# Redesigning a Nanobody Interface on an Alphaproteobacterial Integron Protein

An arginine near the C-terminal end of this target stood out at the chosen site. It was a long, positively charged side chain on a loop, beside a surface built largely of small and greasy residues. The target was an integron protein from Alphaproteobacteria, and the sequence shown may be only one domain of it.

Target sequence: MFALATLAVALAGPAAQAQQARPVQVGGDGTMDACSGIGQVTGLRPGGDGFLSVRAGPDASRAEVDRLGAGTQLHLCDADGAWLGVVYADDESADCGVTSPVPGRSAYAGPCRSGWVHSRFVNIVAG

The binder was a nanobody, a single antibody domain that binds mainly through three loops, CDR1 to CDR3.

Starting nanobody: QVQLQESGGGLVQAGGSLRLSCAASGYTSSIYWSGWYRQAPGKEREFVAAITSTGDTNYADSVKGRFTISRDNAKNTVYLQMNSLKPEDTAVYYCAALVNASRLQIYWGQGTQVTVSS

Here is the predicted structure of the unmutated complex.
């Protein structure tokens, strides 16, 4: 008497692919600052309570991890399509550790916040 | 690396027009974002206009409706059409590019003078 054990292989269907957080990469060649410039939030709706969503990855469908007001300054560290990977602080005087060289390119692990913002709302701050 | 060369500046009367050009050379296929900035004597450099690699544009409020940024990918050139010029538009105009190659990096041109006489 042979019992047929059906091995139920739980196949993760295409819709079960998790939208994982995409870390912001910083650094590159070890001789230049880990992030190369400063951006500023601009172009939000006039007269409203507008904000710029910060996403966990370079896509509007990714989790919102923060909201930024107009004029917020952002270290510009990474890019993917229309999205910029940024590093920023609650306190404008905070040292995020990205204005000096770091070895190679790696995921941001410093004390500041990081995430992805749509580039249409970011302009480069002239130094 | 990318090199940017501005041209098209000069002297113009108020109400007139100029077209600035910013020609890029080097790793131009990696240009993610291009923009124009300006700096008047004794003032900080300020944003004027920008265009992304996907064609989204953004303008400073002071130039909306008068200035138009555009791009010719075949020539690796970004343009700033400046109409209805005012004396307060007098400045050195700088082209900038955000390049995403081995890393994200900002490059600047040397600037071109625009002078609007009243």
């Amino acid at each position: 008497m042979f019992a047929l054990a059906t091995l139920a292989v739980a196949l993760a269907g295409p819709a079960a692919q998790a939208q994982q957080a995409r870390p912001v990469q910083v650094g590159g060649d070890g001789t230049m600052d880990a992030c190369s410039g400063i951006g500023q939030v601009t172009g939000l709706r006039p007269g409203g309570d507008g904000f710029l969503s910060v996403r966990a990855g370079p896509d509007a469908s990714r989790a919102e991890v923060d909201r930024l007001g107009a004029g917020t300054q952002l270290h510009l560290c990474d890019a993917d399509g229309a999205w910029l990977g940024v590093v920023y602080a609650d306190d404008e005087s905070a040292d995020c550790g990205v204005t000096s060289p770091v070895p190679g390119r790696s995921a941001y692990a410093g004390p500041c916040r990081s995430g992805w913002v749509h580039s249409r709302f970011v302009n480069i701050v002239a130094g | 690396q990318v090199q940017l060369q501005e041209s098209g500046g000069g002297l113009v009367q108020a109400g007139g027009s100029l077209r600035l050009s910013c020609a890029a050379s080097g790793y131009t296929s990696s240009i993610y974002w291009s923009g124009w900035y300006r700096q008047a004597p004794g003032k900080e450099r300020e944003f004027v206009a920008a265009i992304t690699s996907t064609g989204d544009t953004n303008y400073a409020d002071s130039v909306k409706g008068r200035f138009t940024i555009s791009r010719d990918n075949a020539k690796n050139t970004v343009y700033l059409q400046m109409n209805s010029l005012k004396p307060e538009d007098t400045a050195v105009y700088y082209c900038a590019a955000l390049v995403n190659a081995s890393r994200l990096q900002i490059y600047w041109g040397q600037g071109t003078q625009v002078t609007v006489s009243s």

Both chains are numbered sequentially from the first residue shown. All the structures and effects below are plausible but untested predictions from a structural model; none was measured, and whether any of these designs really binds is unknown.

The arginine is the target's Arg120. In the starting model, the binder's Asp56 (CDR2) formed a salt bridge with it. Tyr32 and Trp33 (CDR1) covered the target's Ala79, Gly81, Leu84 and Ile124. In CDR3, Arg103 reached the target's Met32 and Asp33, Leu104 lay over Leu76, Cys77 and Asp78, and Ile106 met Gly37 and Ile124. Each mutant below was compared with the template, meaning the best design so far.

## 1. Tyrosine 32, leucine 98 and asparagine 100

Scored the tyrosine 32 to leucine, leucine 98 to threonine, asparagine 100 to glutamine mutant; predicted verdict: detrimental. The starting design remained the template. Tyr32 had packed against the target's Ala79, Gly81 and Leu84, and its side chain had hydrogen-bonded to the backbone of Gly81, Ala82 and Trp83. Leu32 kept only Ala79. Thr98 made slight contact with Ile124, while Gln100 gained packing on Ala79. Leucine's side chain cannot hydrogen-bond, which may have contributed, but the three mutations cannot be separated.

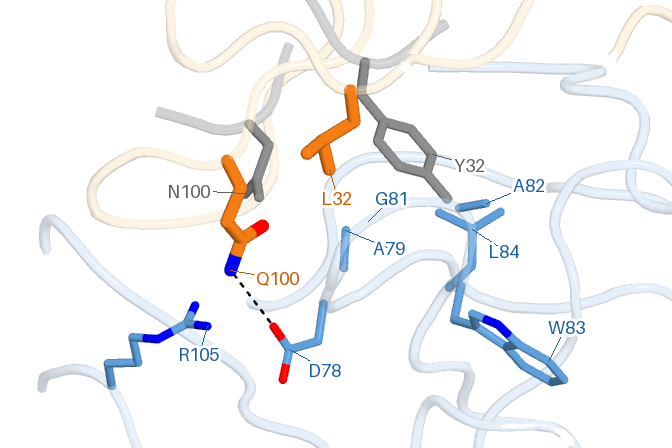
Tyrosine 32 to leucine and asparagine 100 to glutamine, old side chains in gray and new ones in orange, near the target's Ala79, Gly81 and Leu84 in blue. Dashes in these pictures mark polar contacts in a single prediction; only those that persist from model to model count as bonds in the text.

## 2. Tyrosine 32 and tryptophan 33

The predicted affinity of the tyrosine 32 to glutamine, tryptophan 33 to glutamine mutant, set against the template, came out ahead. Both mutations were carried forward. Gln32 kept the packing on the target's Ala79 and one hydrogen bond to the backbone of Gly81. Trp33 had packed on Ile124; Gln33 instead hydrogen-bonded to the backbone of Ser119 and Val122. Glutamine's polar side chain may have suited that exposed backbone, though the pair was tested only together.

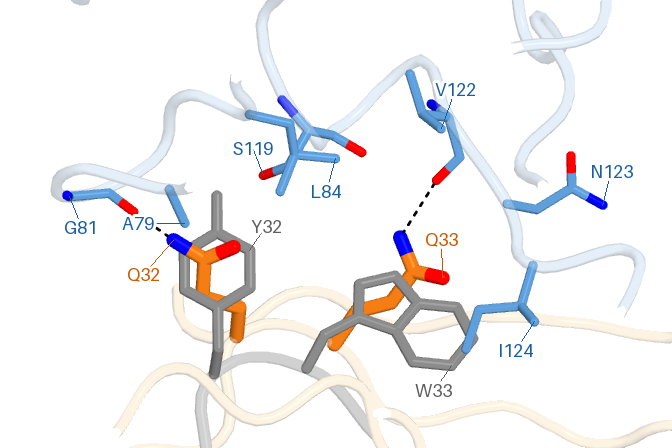
Tyrosine 32 to glutamine and tryptophan 33 to glutamine, near the target's Ala79, Gly81, Ser119, Val122 and Ile124.

## 3. Alanine 96, leucine 98 and asparagine 100

Mutating alanine 96 to valine, leucine 98 to arginine and asparagine 100 to phenylalanine within the binding region was predicted to disfavor binding to the target strongly. The template stayed as it was. There, Leu98 packed on the target's Leu76 and Leu84, Asn100 on Ala79, and Ala96 lay close to Ile124. The model gave no reliable placement for the mutant, so its new contacts cannot be read. Putting arginine's charge among leucines is one likely problem, but the blame cannot be divided.

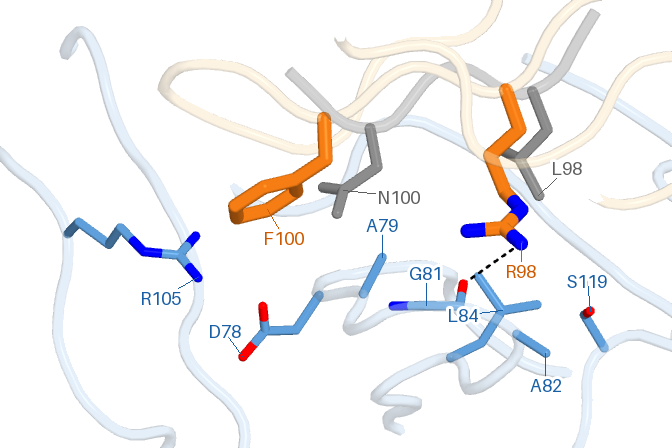
Leucine 98 to arginine and asparagine 100 to phenylalanine, near the target's Asp78, Ala79 and Leu84.

## 4. Leucine 98 and asparagine 100

Tagged leucine 98 to tyrosine and asparagine 100 to tryptophan; the binder was now predicted to bind the target far less readily. Neither mutation was kept. The template's Leu98 and Asn100 still met the target's Leu76, Leu84 and Ala79. Again the model could not settle on a trustworthy pose. Both new side chains were large and aromatic, and their bulk may have been hard to fit where leucine and asparagine had sat.

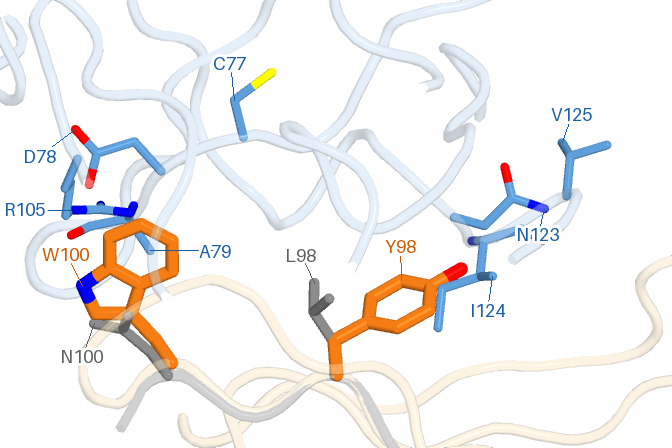
Leucine 98 to tyrosine and asparagine 100 to tryptophan, laid onto the earlier design's pose, near the target's Asp78, Ala79 and Ile124.

## 5. Leucine 98, arginine 103 and leucine 104

With leucine 98 to tryptophan, arginine 103 to methionine and leucine 104 to tyrosine, the binder was predicted to hold the target much less firmly. The template was retained. In it, Arg103 packed on the target's Met32 and hydrogen-bonded to Ser36 and the backbone of Asp33. Leu104 packed on Leu76, Cys77 and Asp78, and its own backbone hydrogen-bonded to Ser36. The mutant had no dependable pose. Added aromatic bulk at 98 and 104 is a plausible cause, not an isolated one.

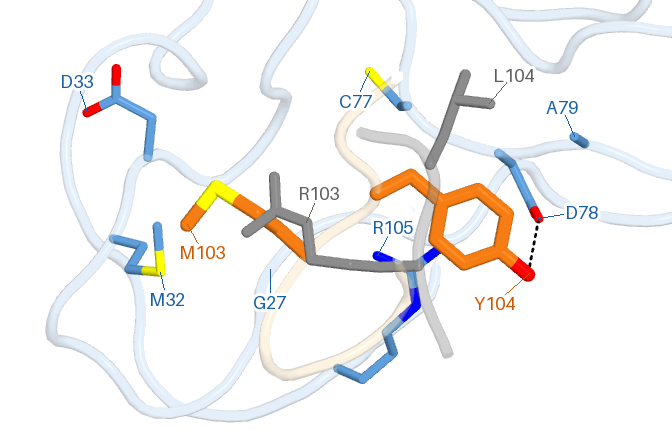
Arginine 103 to methionine and leucine 104 to tyrosine, near the target's Met32, Asp33, Cys77 and Asp78.

## 6. Glutamine 32

Scored the glutamine 32 to isoleucine mutant; predicted verdict: beneficial. Ile32 joined the template, and since it was the only mutation, the gain belonged to it. Gln32 had touched the target's Ala79 and hydrogen-bonded to the backbone of Gly81; Ile32 gave up that bond and packed on Gly81. Elsewhere, the binder's Tyr37 now met Asn123, Phe47 met Thr42, and Asn58 hydrogen-bonded to the backbone of Arg120. A nonpolar side chain probably suited this small, greasy patch better than glutamine's polar one.

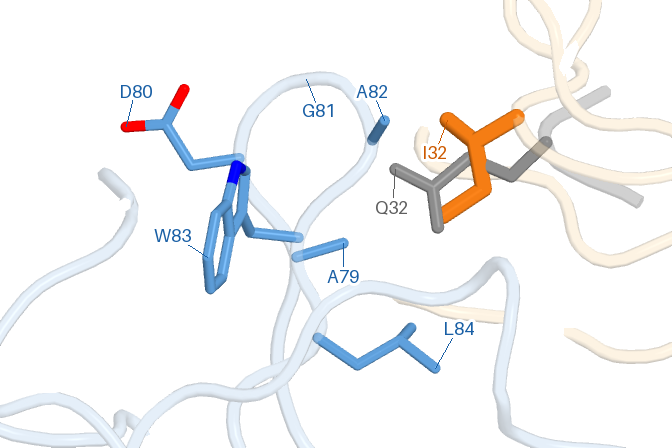
Glutamine 32 to isoleucine, near the target's Ala79, Gly81, Ala82 and Leu84.

## 7. Leucine 98 and leucine 104

The predicted affinity of the leucine 98 to histidine, leucine 104 to alanine mutant, set against the template, came out far behind. Both leucines were kept. Leu98 had packed on the target's Leu84 and Ile124, and Leu104 on Leu76, Cys77, Asp78 and Leu84. No credible pose emerged for the mutant. Histidine is more polar than leucine and alanine much smaller, so lost greasy packing is a reasonable inference, with the two shares unknown.

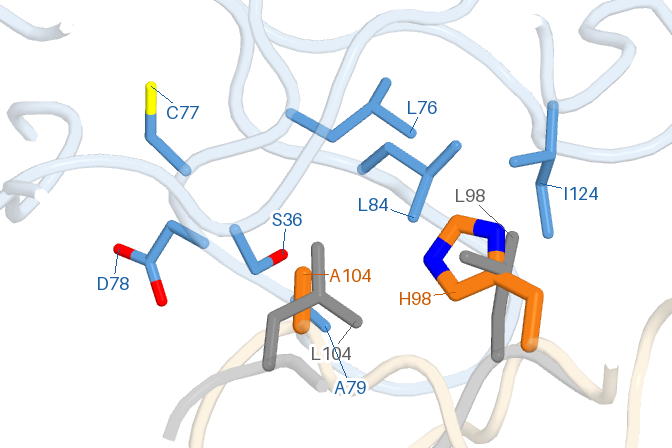
Leucine 98 to histidine and leucine 104 to alanine, near the target's Leu76, Cys77, Leu84 and Ile124.

## 8. Threonine 57 and leucine 104

Mutating threonine 57 to aspartate and leucine 104 to histidine within the binding region was predicted to disfavor binding to the target. The template did not change. Thr57 had hydrogen-bonded through its backbone to the target's Arg120; Asp57 had no steady contact. Leu104's packing and backbone hydrogen bond disappeared, leaving His104 only a glancing touch on Ser36. New contacts from Ile32 to Ala82 and Ser119 did not compensate. Polar histidine was probably a poor stand-in for leucine, though Asp57 may share the blame.

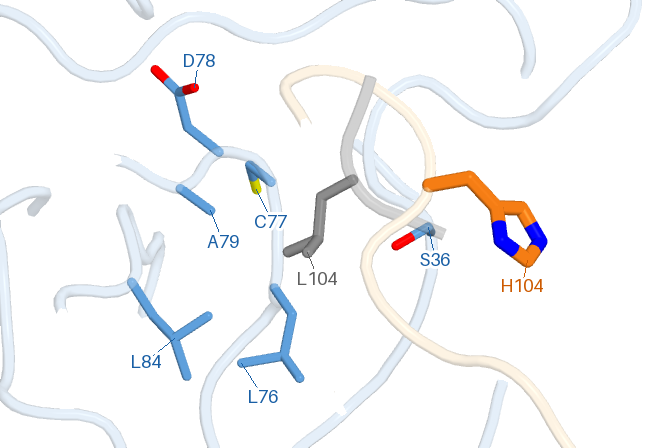
Leucine 104 to histidine, near the target's Ser36, Leu76, Cys77 and Leu84.

## 9. Aspartate 56, leucine 98 and arginine 103

Tagged aspartate 56 to leucine, leucine 98 to phenylalanine and arginine 103 to proline; the binder was now predicted to bind the target far less readily. None was carried forward. Asp56 had packed on the target's His118 and Arg120, while Leu56 kept only Arg120. Phe98 even added Leu76 to its neighbors. Pro103 lost the hydrogen bonds to Ser36 and the backbone of Asp33. Removing a negative charge beside Arg120 may have hurt, but the contacts do not single out a culprit.

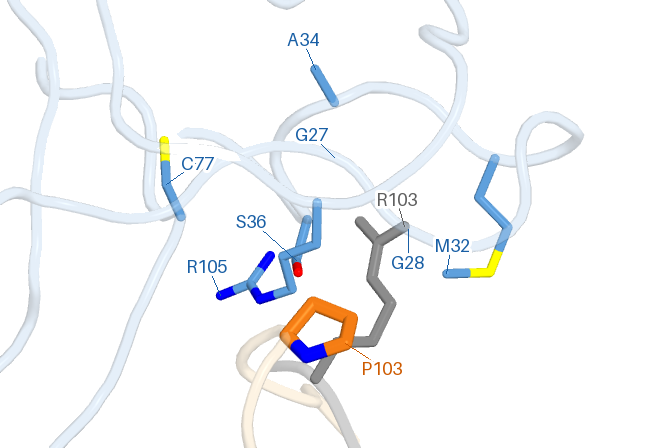
Arginine 103 to proline, near the target's Gly27, Met32, Ser36 and Arg105.

## 10. Arginine 103 and glutamine 105

With arginine 103 to methionine and glutamine 105 to glycine, the binder was predicted to hold the target about as firmly as before. The template was left alone. Met103 lost Arg103's hydrogen bonds to Ser36 and the backbone of Asp33 but packed on the target's Gly28. Gln105 had made only light contact with Met32 and Ser36, and Gly105 kept a little of the latter. Ile106 also picked up Ser36. These small gains may have offset the losses.

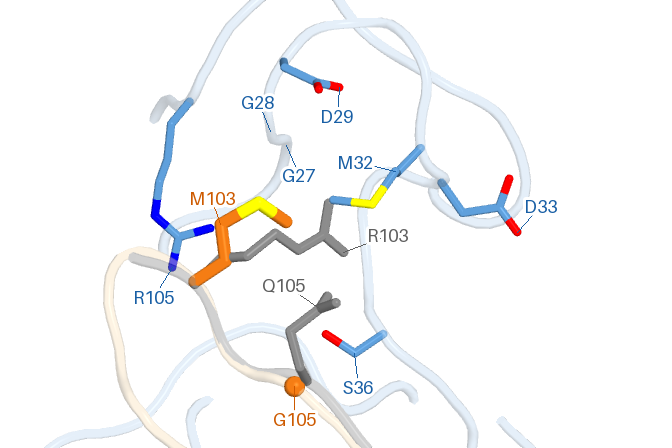
Arginine 103 to methionine and glutamine 105 to glycine, near the target's Gly28, Met32, Asp33 and Ser36.

## 11. Isoleucine 32, glutamine 33 and glutamine 105

Scored the isoleucine 32 to valine, glutamine 33 to leucine, glutamine 105 to methionine mutant; predicted verdict: inconsequential. The template stood. Val32 packed on the target's Ala82 instead of Gly81. Leu33 lost the hydrogen bonds to the backbone of Ser119 and Val122, keeping faint contact with both. Met105 packed on Met32. Valine is close to isoleucine in character, so a small effect there would be unsurprising, but a gain and a loss could also have canceled.

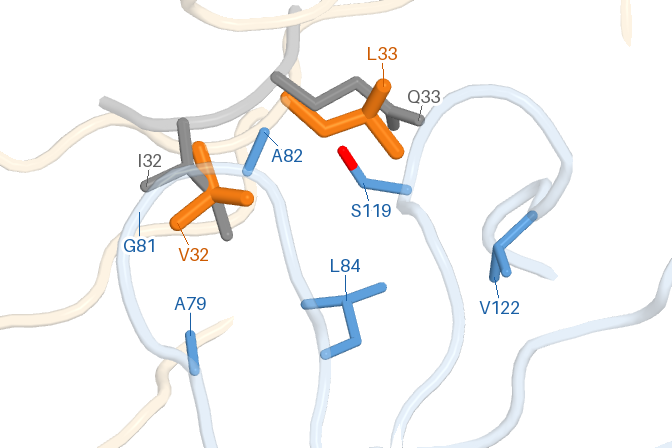
Isoleucine 32 to valine and glutamine 33 to leucine, near the target's Gly81, Ala82, Ser119 and Val122.

## 12. Isoleucine 106

The predicted affinity of the isoleucine 106 to leucine mutant, set against the template, came out behind. Ile106 was retained. It had packed on the target's Ile124 and Gly127; Leu106 kept Ile124, lost Gly127 and gained a backbone hydrogen bond to Ser36. Contacts from the binder's Tyr37, Phe47 and Thr57 to Asn123, Thr42 and Arg120 also dropped out. The two side chains match in size and greasiness, so the difference in shape probably mattered.

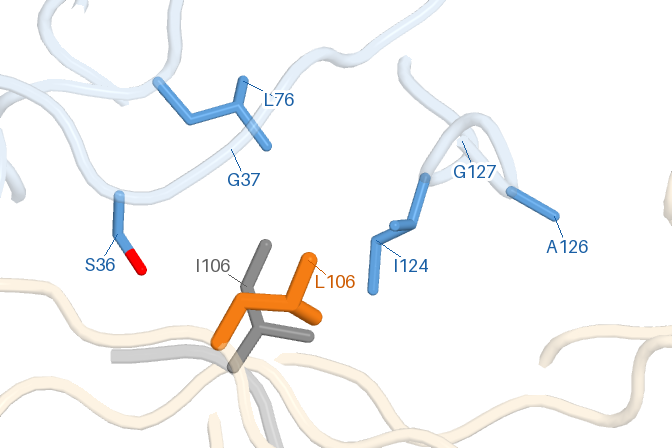
Isoleucine 106 to leucine, near the target's Ser36, Ile124 and Gly127.

## 13. Threonine 57 and arginine 103

Mutating threonine 57 to asparagine and arginine 103 to lysine within the binding region was predicted to have a neutral influence on binding to the target. The template carried on unchanged. Asn57 kept the backbone hydrogen bond to the target's Arg120. Lys103 kept the hydrogen bond to the backbone of Asp33 but lost the one to Ser36. Lysine preserved the positive charge, which may explain why so little changed.

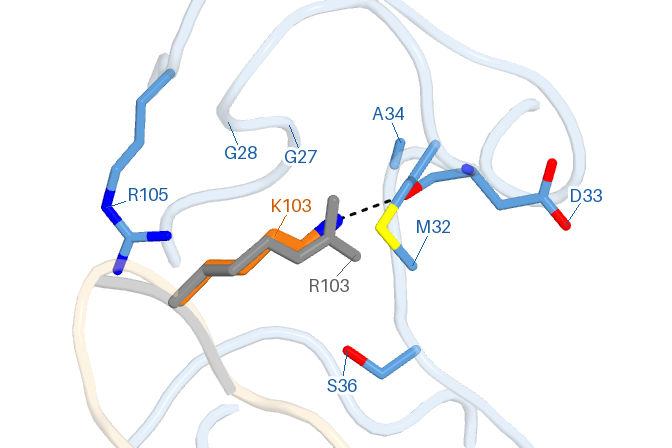
Arginine 103 to lysine, near the target's Met32, Asp33 and Ser36.

## 14. Leucine 104

Tagged leucine 104 to isoleucine; the binder was now predicted to bind the target about as before. Leu104 stayed in the template. Ile104 kept the backbone hydrogen bond to the target's Ser36 and the packing on Leu76, Cys77 and Asp78. It traded Leu84 for Ser36 and Ala79, while Asn100 lost its hydrogen bond to the backbone of Ala79. A greasy side chain of equal size probably filled the same role.

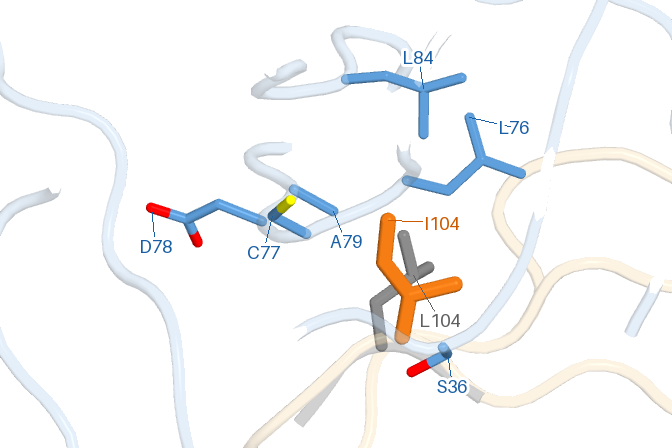
Leucine 104 to isoleucine, near the target's Ser36, Leu76, Cys77, Asp78 and Leu84.

## 15. Leucine 104 again

With leucine 104 to proline, the binder was predicted to hold the target less firmly. Leu104 was kept once more. Pro104 retained the backbone hydrogen bond to the target's Ser36 and the packing on Cys77 and Asp78, but lost Leu76 and Leu84. Hydrogen bonds from the binder's Asn58 and Asn100 to the backbone of Arg120 and Ala79 vanished too. Proline's smaller, rigid ring probably covered the greasy surface less well.

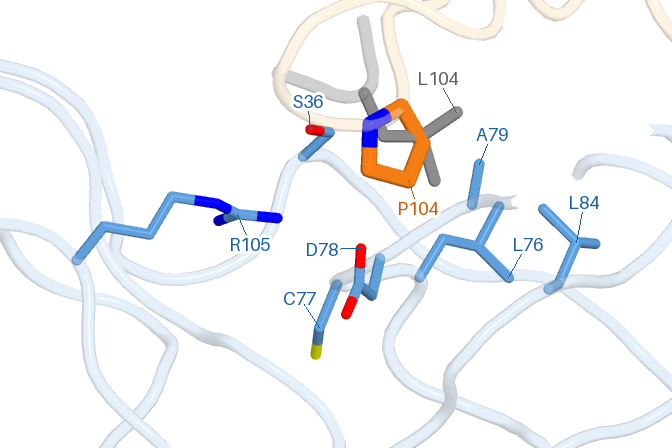
Leucine 104 to proline, near the target's Ser36, Leu76, Cys77, Asp78 and Leu84.

## 16. Threonine 52, serine 53 and threonine 54

Scored the threonine 52 to valine, serine 53 to asparagine, threonine 54 to aspartate mutant; predicted verdict: beneficial. All three mutations entered the template. Thr52 had packed on the target's Arg120 alone; Val52 added Ala82 and His118. Asn53 came only loosely near Gly81 and Ala82. Thr54 had hardly met Ala82, whereas Asp54 packed on it and hydrogen-bonded to His118. An acidic side chain may suit the neighborhood of His118 and Arg120, but the three were not tested apart.

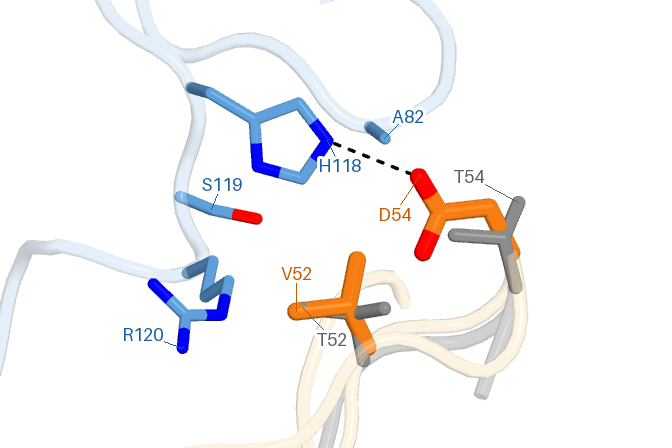
Threonine 52 to valine and threonine 54 to aspartate, near the target's Ala82, His118 and Arg120.

## 17. Isoleucine 32, asparagine 100 and leucine 104

The predicted affinity of the isoleucine 32 to arginine, asparagine 100 to serine, leucine 104 to tyrosine mutant, set against the template, came out far behind. None was adopted. The whole binder shifted in the model. Tyr104 lost the backbone hydrogen bond to the target's Ser36, though its side chain hydrogen-bonded to the backbone of Gly37 and Leu76. Asp54 and Asp56 gained salt bridges with Arg120, yet Val52 lost Ala82 and His118. Tyrosine's bulk may have forced the shift; Arg32 could also have contributed.

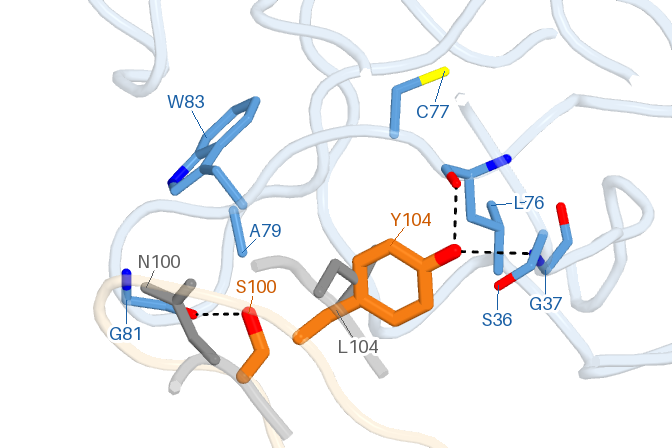
Asparagine 100 to serine and leucine 104 to tyrosine, near the target's Ser36, Gly37, Leu76, Ala79 and Gly81.

## 18. Aspartate 54 and isoleucine 106

Mutating aspartate 54 to glycine and isoleucine 106 to methionine within the binding region was predicted to disfavor binding to the target strongly. The template kept both residues. Gly54, with no side chain, lost the packing on the target's Ala82 and the hydrogen bond to His118. Met106 kept Ile124 and Gly127 but lost Ser36. Asp56 gained a salt bridge with Arg120, while Ile32 lost Ala79 and Ala82. Losing the acidic side chain at 54 probably hurt, but Met106 may have as well.

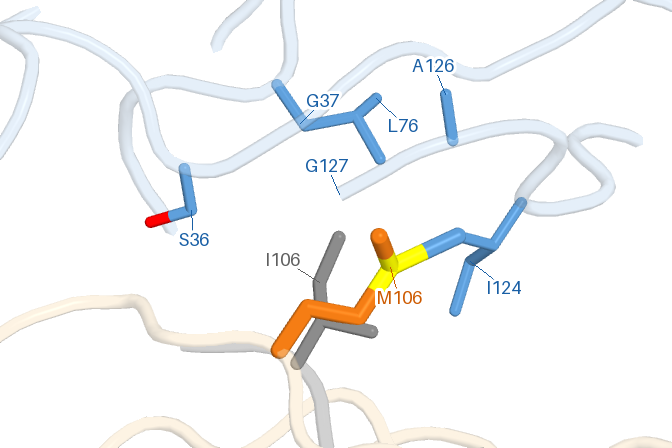
Isoleucine 106 to methionine, near the target's Ser36, Ile124 and Gly127.

## The best design and what this target wants

The overall best was the mutant from section 16, predicted to bind far better than the starting nanobody. It carried isoleucine 32, glutamine 33, valine 52, asparagine 53 and aspartate 54.

Final nanobody: QVQLQESGGGLVQAGGSLRLSCAASGYTSSIIQSGWYRQAPGKEREFVAAIVNDGDTNYADSVKGRFTISRDNAKNTVYLQMNSLKPEDTAVYYCAALVNASRLQIYWGQGTQVTVSS

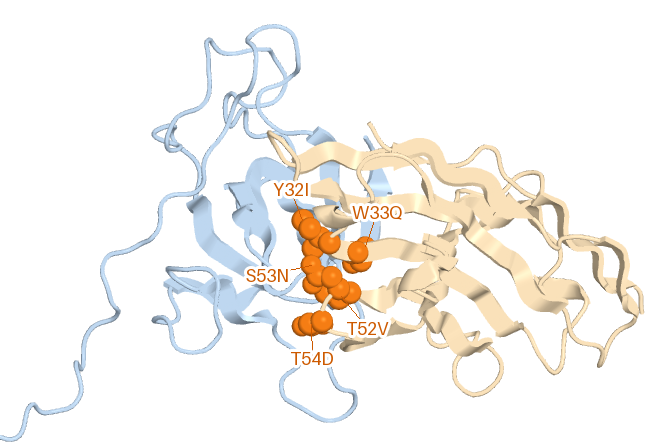
The whole final complex, with the target in pale blue, the binder in pale orange, and the side chains that differ from the start as orange spheres.

The predictions favor a greasy CDR3 core. Leucine at 98 faced the target's Leu84 and Ile124, and every mutant that replaced it fell behind, though always with other mutations present. At 104, over Leu76, Cys77 and Asp78, leucine and isoleucine came out even, while proline alone was worse; alanine, histidine and tyrosine appeared only in losing combinations. At 106, isoleucine was favored over leucine, and methionine fared badly alongside glycine 54.

At 32, isoleucine beat glutamine beside Ala79 and Gly81, and valine looked tolerable in company. Arginine there belonged to a mutant that did much worse. Glutamine at 33 arrived in a favorable pair, but its hydrogen bonds may not be essential, since leucine came out even in a combination.

Around His118 and Arg120, the predictions favor valine 52 and aspartate 54 as part of a set, with aspartate 56 nearby. Position 57 seemed to need its backbone hydrogen bond to Arg120 more than one particular side chain. Asparagine at 100 is best left alone, as its replacements all sat in losing mutants. Positions 103 and 105 looked more forgiving, although proline at 103 is a risk.

Above all, avoid charge or large aromatic rings in the greasy CDR3 core, and do not judge a mutant by new contacts alone: some gained salt bridges and were still predicted to bind much worse.